# A helical minibinder against a YopX domain protein

A phenylalanine on one of the target's strands lay beneath two helices of the starting minibinder, offering them a flat, nonpolar ring. The target was a YopX protein domain-containing protein from Paenibacillaceae, and the binder was 82 residues long. All structures and outcomes here were computed predictions, and none was measured in a laboratory.

Target sequence: MKREIKFRAWDSETKEMSYDFLSKNWLKVSIESPYVEIMQYTGVHDDTDEQAELYDGDIAEVEYEGQKHICKVQYCGSGYMFVADSLPDGYLWFSEFIEFDRKYCWAEGTKKLGNIYEHPHLLEVESK

Starting binder sequence: GPSGELTIDEFAEAMIRVVERLVEELEIEDEEEVEEAKEEIEEAKENGDEEAIFLTAAQLADDNSPDGLRIFLAVVAEVLSQ

Backbone model:
């Protein structure tokens, strides 16, 4: 199964996220801009009825060993991972969570909460 | 273009340079695949289809490495910064 290639763009001047910037007349300007960050769709959905699409830079609640962790979705040179200080090693690979059927691929036990650009405070979990 | 924005011809030319850089970075050996990607970019340019220009280069990278799209984005940034 061939995954869908798509991207989103964050503009730090306008504080707007765009999921359709590739189809707009300003594609060329956006990809040259030092204020625009382009993020890849991971190819993986969360495990909710909404089936939210997980992008690089998203923030997700991840169930691991009976506990829930607020994680950042981050690319490493060998794939995507969930990153959180509350995890024993600080991260877990997407491959540990992946389930799929004929239609789509999802990360079991996860729920998208937002992303690091629009919702940075989600990662400021109490540290006591 | 003259206002500092890329024309579609300049954008297509930049994406051809991206393709050439991807051949080096990903060690793509299938010359026919590379030539087909370049032809598709030229066709998209003739049709005024900027999205197709961009996604053709992205698809070439994705087809040739599990890291291809990450490398593609880095190469695009480098080519367009010149």
């Amino acid at each position: 199964m061939k995954r869908e290639i798509k991207f989103r763009a964050w503009d730090s001047e306008t504080k707007e996220m765009s999921y359709d910037f590739l189809s707009k007349n300003w594609l060329k300007v956006s990809i040259e801009s030092p204020y625009v960050e382009i993020m890849q769709y991971t190819g993986v959905h969360d495990d909710t009825d909404e089936q939210a699409e997980l992008y690089d830079g998203d923030i997700a609640e991840v169930e691991y060993e009976g506990q829930k962790h607020i994680c950042k979705v981050q690319y490493c040179g060998s794939g995507y991972m969930f990153v959180a200080d509350s995890l024993p090693d600080g991260y877990l690979w997407f491959s540990e969570f992946i389930e799929f059927d004929r239609k789509y691929c999802w990360a079991e036990g996860t729920k998208k909460l937002g992303n690091i650009y629009e919702h940075p405070h989600l990662l400021e979990v109490e540290s006591k | 273009g003259p206002s500092g924005e890329l024309t579609i011809d300049e954008f297509a030319e930049a994406m051809i340079r991206v393709v050439e850089r991807l051949v080096e970075e990903l060690e793509i050996e299938d010359e026919e695949e590379v030539e087909e990607a370049k032809e598709e970019i030229e066709e998209a340019k003739e049709n005024g289809d900027e999205e197709a220009i961009f996604l053709t280069a992205a698809q070439l990278a994705d087809d040739n490495s599990p890291d291809g799209l990450r490398i593609f984005l880095a190469v695009v940034a480098e080519v367009l910064s010149q």

That phenylalanine, target F7, met binder F54 from helix 3 and F72 and L73 from helix 4. Target I5, L22, L27 and I31 extended the nonpolar surface, while K2, R3, K28 and D56 formed salt bridges with the binder. Each mutant was made from, and compared with, the working design, meaning the best design up to that point. All replacements were in the binder.

## Helix 3 and the polar rim

The first mutant, E50N/R70H, altered two charged residues: E50 in helix 3 had paired with target K28, and R70 in helix 4 had paired with target D56 while resting on Y75. Predicted affinity increased, and this became the working design. N50 lay against target L27, H70 retained Y75, and the backbone of binder G4 gained a hydrogen bond to target S30. The lost salt bridges were apparently dispensable, as exposed ones often are, although neither replacement could be credited alone.

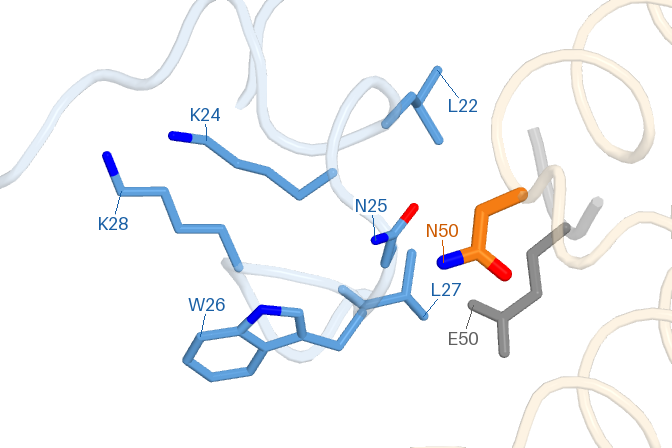
E50N is shown near target L27 and K28, with the old side chain gray, the new one orange and target residues blue. Dashes in these pictures mark polar contacts in a single prediction; a bond that most other predictions lack is treated as absent in the text.

E51D/Q59N shortened two helix 3 side chains, which had touched target L22 and I5, respectively. A large decrease in predicted affinity followed. D51 kept L22 and hydrogen-bonded to the target S23 backbone, but N59 only grazed K2 and I5, and binder A58 and F72 lost target F7. The new bond probably could not repay the lost nonpolar packing.

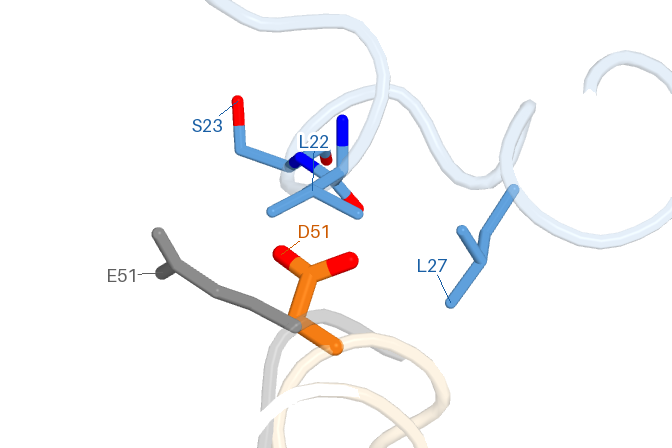
E51D is shown with target L22, S23 and L27.

In G4R/Q59L, the replacements fell on the loop glycine bonded to target S30 and the glutamine lying on target I5. Predicted affinity was essentially unchanged, and the mutant was set aside. R4 traded the backbone bond for contact with target I31, while L59 still covered I5. Position 59 may therefore have needed reach more than an amide group.

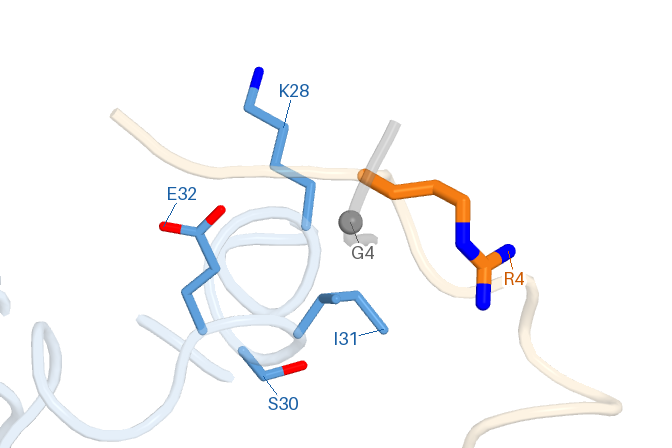
G4R is shown with target K28, S30, I31 and E32.

L55A trimmed a helix 3 leucine that sat against target F7 in the working design. This single replacement decreased predicted affinity sharply. A55 made no lasting contact, and the bond from binder G4 to target S30 disappeared, although binder N50 gained one to the target L22 backbone. A methyl group was most likely too short to cover the aromatic ring.

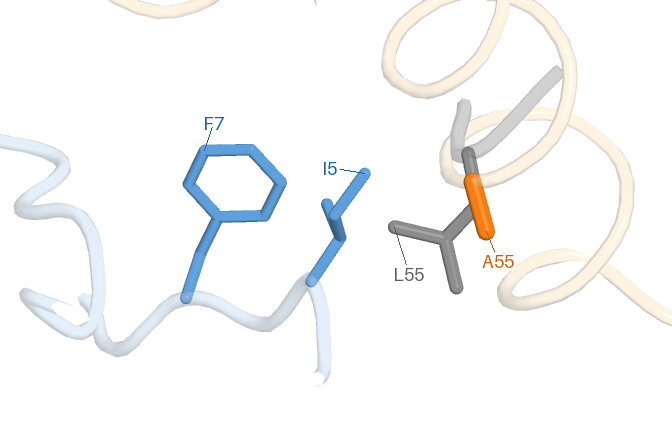
L55A is shown with target I5 and F7.

## Helices 1 and 3 beside target L22 to K28

F11N/A74P replaced a helix 1 phenylalanine that lay on target L27 and I31, along with a helix 4 alanine that had no stable target contact. Predicted affinity increased, and both replacements were carried forward. The binder shifted its pose: N11 lightly brushed target N25 and L27, the binder L6 backbone bonded to N25, and binder F54 reached L27. P74 still made no steady contact. Removing a large ring or placing proline in a helix could each have encouraged the shift, and their effects were not separated.

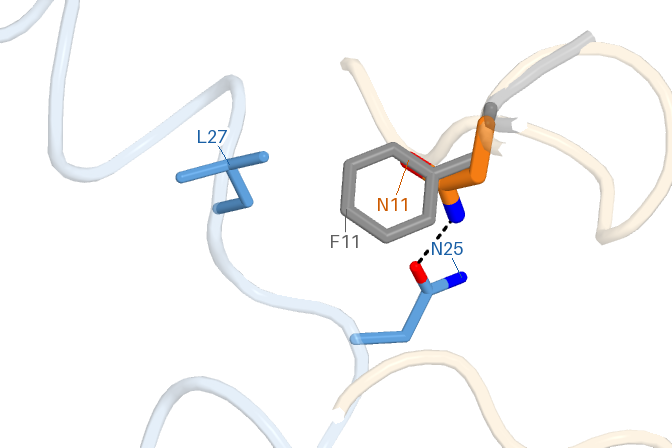
F11N is shown with target N25 and L27, the old binder overlaid on the new pose.

N50Y placed an aromatic ring where asparagine, in the shifted pose, rested against target N25. The result was an increase in predicted affinity, making this mutant the working design. Y50 touched the same residue, so the contacts offered no obvious explanation, though a broad ring may have covered the N25 amide more fully. In this design, binder N11 also hydrogen-bonded to N25.

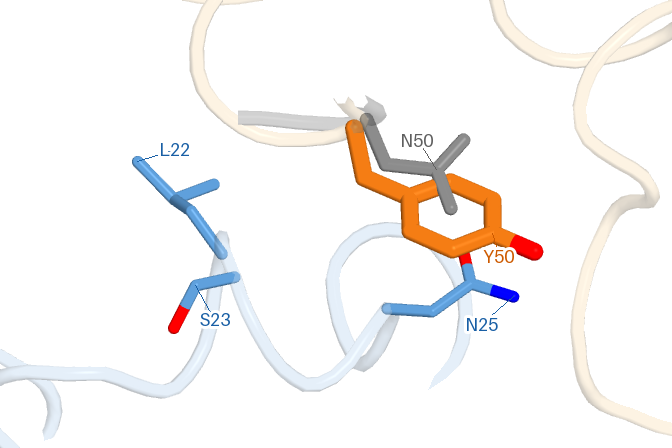
N50Y is shown with target L22, S23 and N25.

F54I exchanged the helix 3 ring spanning target F7, L22 and L27 for a branched aliphatic side chain. Predicted affinity held about level, and F54 was retained. I54 kept L22 and L27 without reaching F7, which suggested that nonpolar bulk against the two leucines mattered more here than aromaticity.

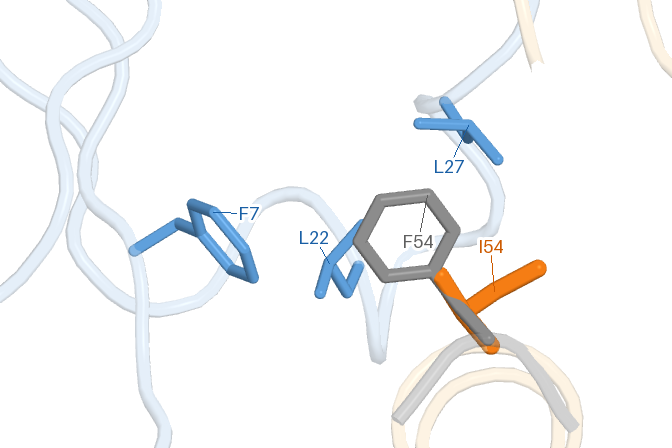
F54I is shown with target F7, L22 and L27.

N11T/Y50F changed both side chains that engaged target N25, one through a hydrogen bond and the other through packing. Together they decreased predicted affinity. F50 still lay on N25, whereas T11 scarcely reached it, and binder V76 lost target L27. The missing hydrogen bond was a plausible cause, although a role for the tyrosine hydroxyl could not be excluded.

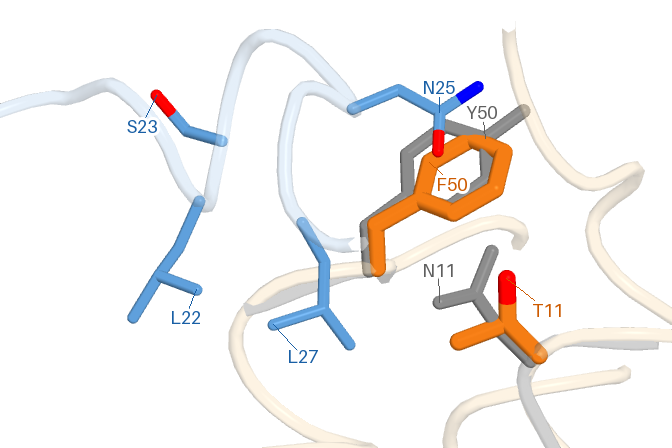
N11T/Y50F is shown with target L22, S23, N25 and L27.

The same two partners of target N25 were replaced in N11I/Y50N. Again, predicted affinity decreased. N50 stayed on N25, but the I11 side chain could not hydrogen-bond, and new bonds from binder E5 to the backbone of target K28 and V29 did not compensate. Since asparagine had already fared worse than tyrosine at position 50, both replacements may have contributed.

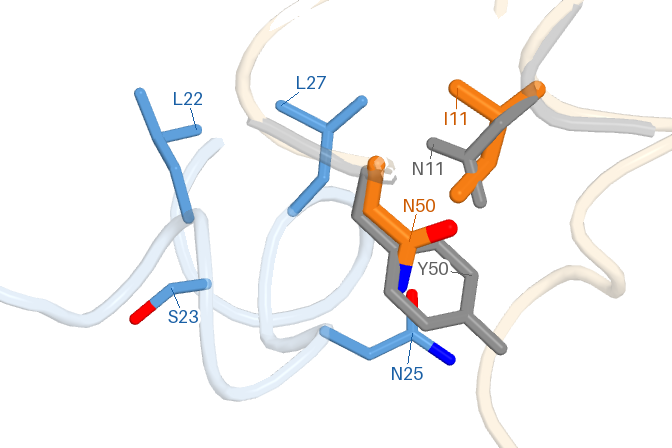
N11I/Y50N is shown with target L22, S23, N25 and L27.

## Helix 4 and the flanks of the site

H70W/V76A involved two helix 4 residues: H70 had hydrogen-bonded to target Q40 and leaned on Q40 and Y75, while V76 had touched target L27 and I31. There was no appreciable change in predicted affinity, and neither replacement was kept. W70 preserved the packing without the bond, and A76 only skimmed I31. New contacts from binder A77 to target I31, and from the binder L80 backbone to target K28, may have offset those losses.

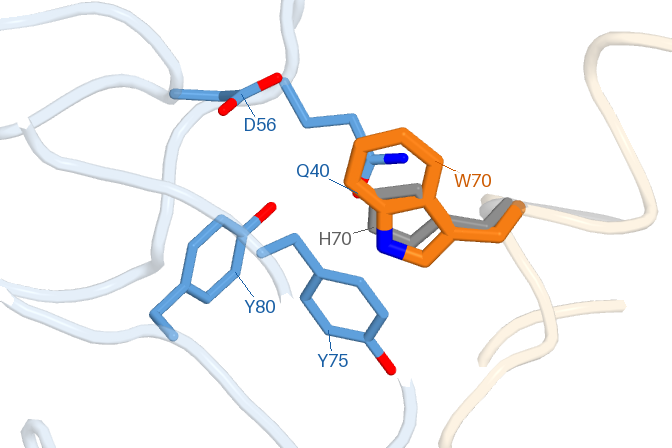
H70W is shown with target Q40, D56, Y75 and Y80.

M15Y/E51Y introduced tyrosines at a helix 1 position that grazed target L27 and a helix 3 position that lay on target L22 and S23. Predicted affinity decreased steeply. Y15 remained marginal, Y51 kept only L22, binder L55 lost target F7, and binder V76 and L80 lost target L27. One or both rings may have disturbed the seating of the nonpolar face.

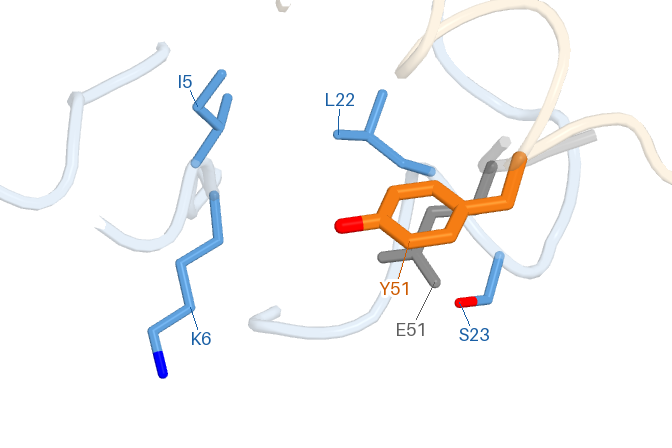
E51Y is shown with target I5, K6, L22 and S23.

In Y50E/P66Y, glutamate replaced the tyrosine on target N25, and tyrosine replaced a loop proline in faint contact with target Y75. The mutant showed a decrease in predicted affinity. E50 still met N25, Y66 gained no firmer hold on Y75, and binder L80 exchanged target I31 for K28. Losing the ring at position 50 was a possible cause, as was loosening the loop.

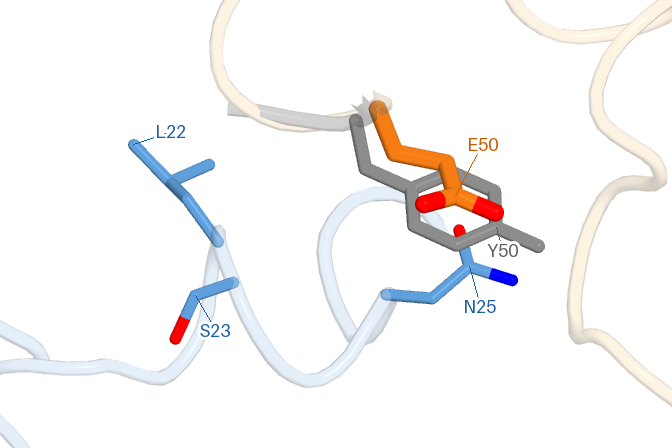
Y50E is shown with target L22, S23 and N25.

## The nonpolar center around target F7

E5S/F54N altered a loop glutamate at the fringe of target K24, N25 and W26, together with the phenylalanine on target F7, L22 and L27. The decrease in predicted affinity was large. S5 remained peripheral, while N54 touched only L22 and bonded to its backbone. Binder L55 also lost F7, and binder N11 lost its bond to N25. Given that isoleucine had been tolerated, a small polar group at position 54 was the likelier cause.

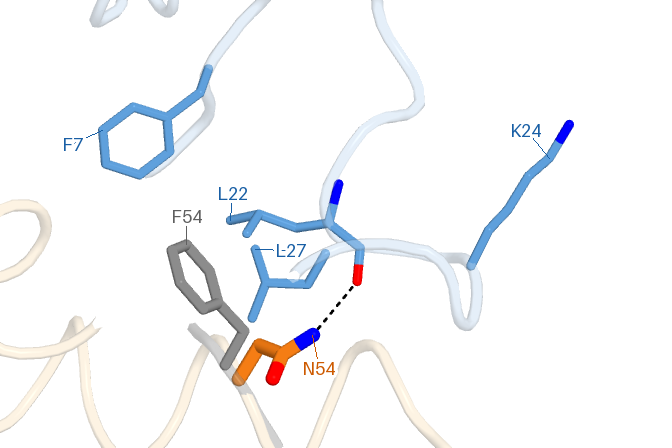
F54N is shown with target F7, L22, K24 and L27.

Y50S/L69W shrank the residue on target N25 and enlarged a helix 4 leucine seated among target I5, F7 and Q40. Predicted affinity decreased greatly. S50 bonded to the backbone of target L22, S23 and N25, and W69 bonded to Q40. However, binder positions 59 and 69 both lost I5, and binder H70 lost its bond to Q40. The indole may have crowded its neighbors, compounding the removal of the tyrosine ring.

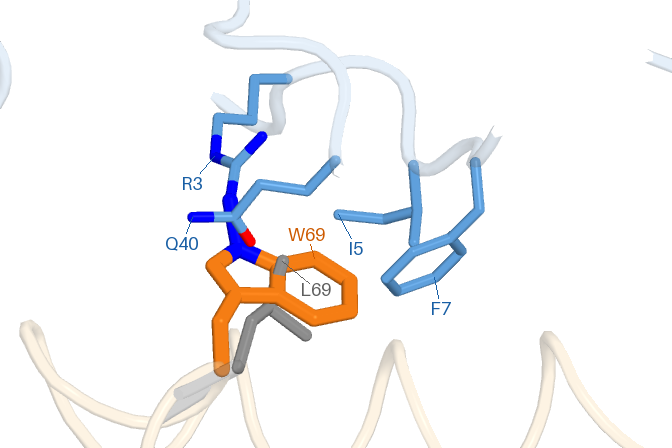
L69W is shown with target R3, I5, F7 and Q40.

## The edge from target N25 to I31

N11G removed only the helix 1 side chain that hydrogen-bonded to target N25. On its own, it decreased predicted affinity. G11 merely brushed target L27, the binder L6 backbone switched its bond from N25 to L27, and binder F54 lost L27. This supported the inference that asparagine held this edge in register, consistent with the threonine and isoleucine mutants, although glycine may also have weakened the helix.

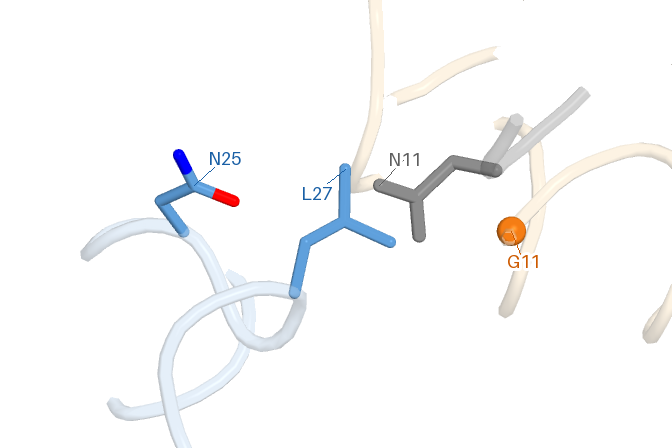
N11G is shown with target N25 and L27.

E5N neutralized the loop glutamate that skirted target K24, N25 and W26. Predicted affinity stayed much the same, and the working design kept E5. N5 made only glancing contact with target N25 and V29, and no other contacts changed, so the charge probably contributed little.

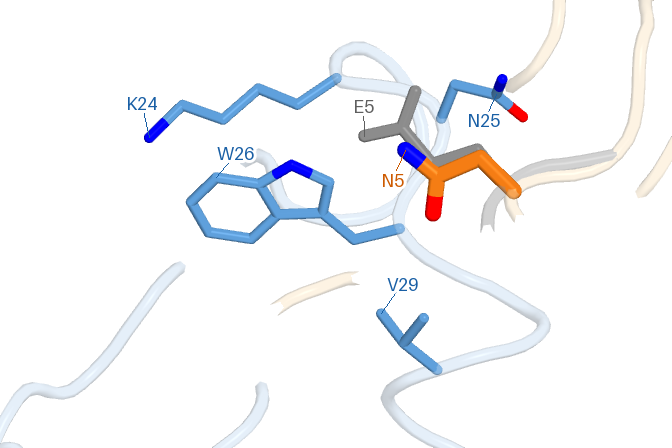
E5N is shown with target K24, N25, W26 and V29.

N11T/V76N replaced the asparagine bonded to target N25 and the helix 4 valine lying on target L27 and I31. This pair brought a large decrease in predicted affinity. T11 had no persistent contact, and N76 retained only I31. The drop exceeded that of N11T/Y50F, suggesting an added cost for placing an amide against nonpolar residues, though V76N was not tested alone.

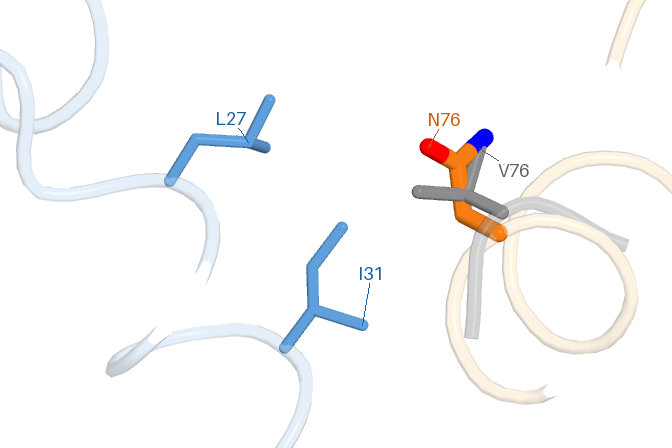
V76N is shown with target L27 and I31.

## The interface as a whole

The best design was the one produced by N50Y, which differed from the start by F11N/E50Y/R70H/A74P. Its predicted affinity was far higher than that of the starting binder, and its interface was modelled with confidence.

Final binder sequence: GPSGELTIDENAEAMIRVVERLVEELEIEDEEEVEEAKEEIEEAKENGDYEAIFLTAAQLADDNSPDGLHIFLPVVAEVLSQ

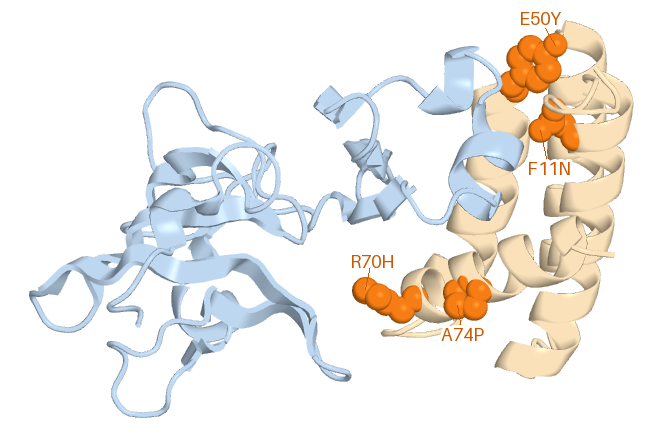
The final complex is shown with the target pale blue, the binder pale orange and the side chains that differ from the start as orange spheres.

The predictions favored a continuous nonpolar face, with binder F54, L55, A58, L69, F72 and L73 around target F7, and binder V76 and L80 on target L27 and I31. The clearest evidence was for a side chain of leucine's reach at position 55, while position 54 accepted either phenylalanine or isoleucine. Positions 58, 72, 73 and 80 were never varied, so their roles rested on modelled contacts alone.

At target N25, the predictions favored a hydrogen-bonding asparagine at binder position 11 and a tyrosine at position 50. Elsewhere, binder E51 lay on target L22 and S23, binder D62 paired with target R3, and binder D67 bonded to target Y75. Positions 5 and 70 appeared more permissive.

The changes to avoid were truncations at positions 55 and 11 and, on the weaker evidence of paired replacements, polar residues at 54 or 76, tryptophan at 69, and aspartate or tyrosine at 51. Additional hydrogen bonds generally failed to rescue predicted affinity when packing on target I5, F7 or L27 was lost.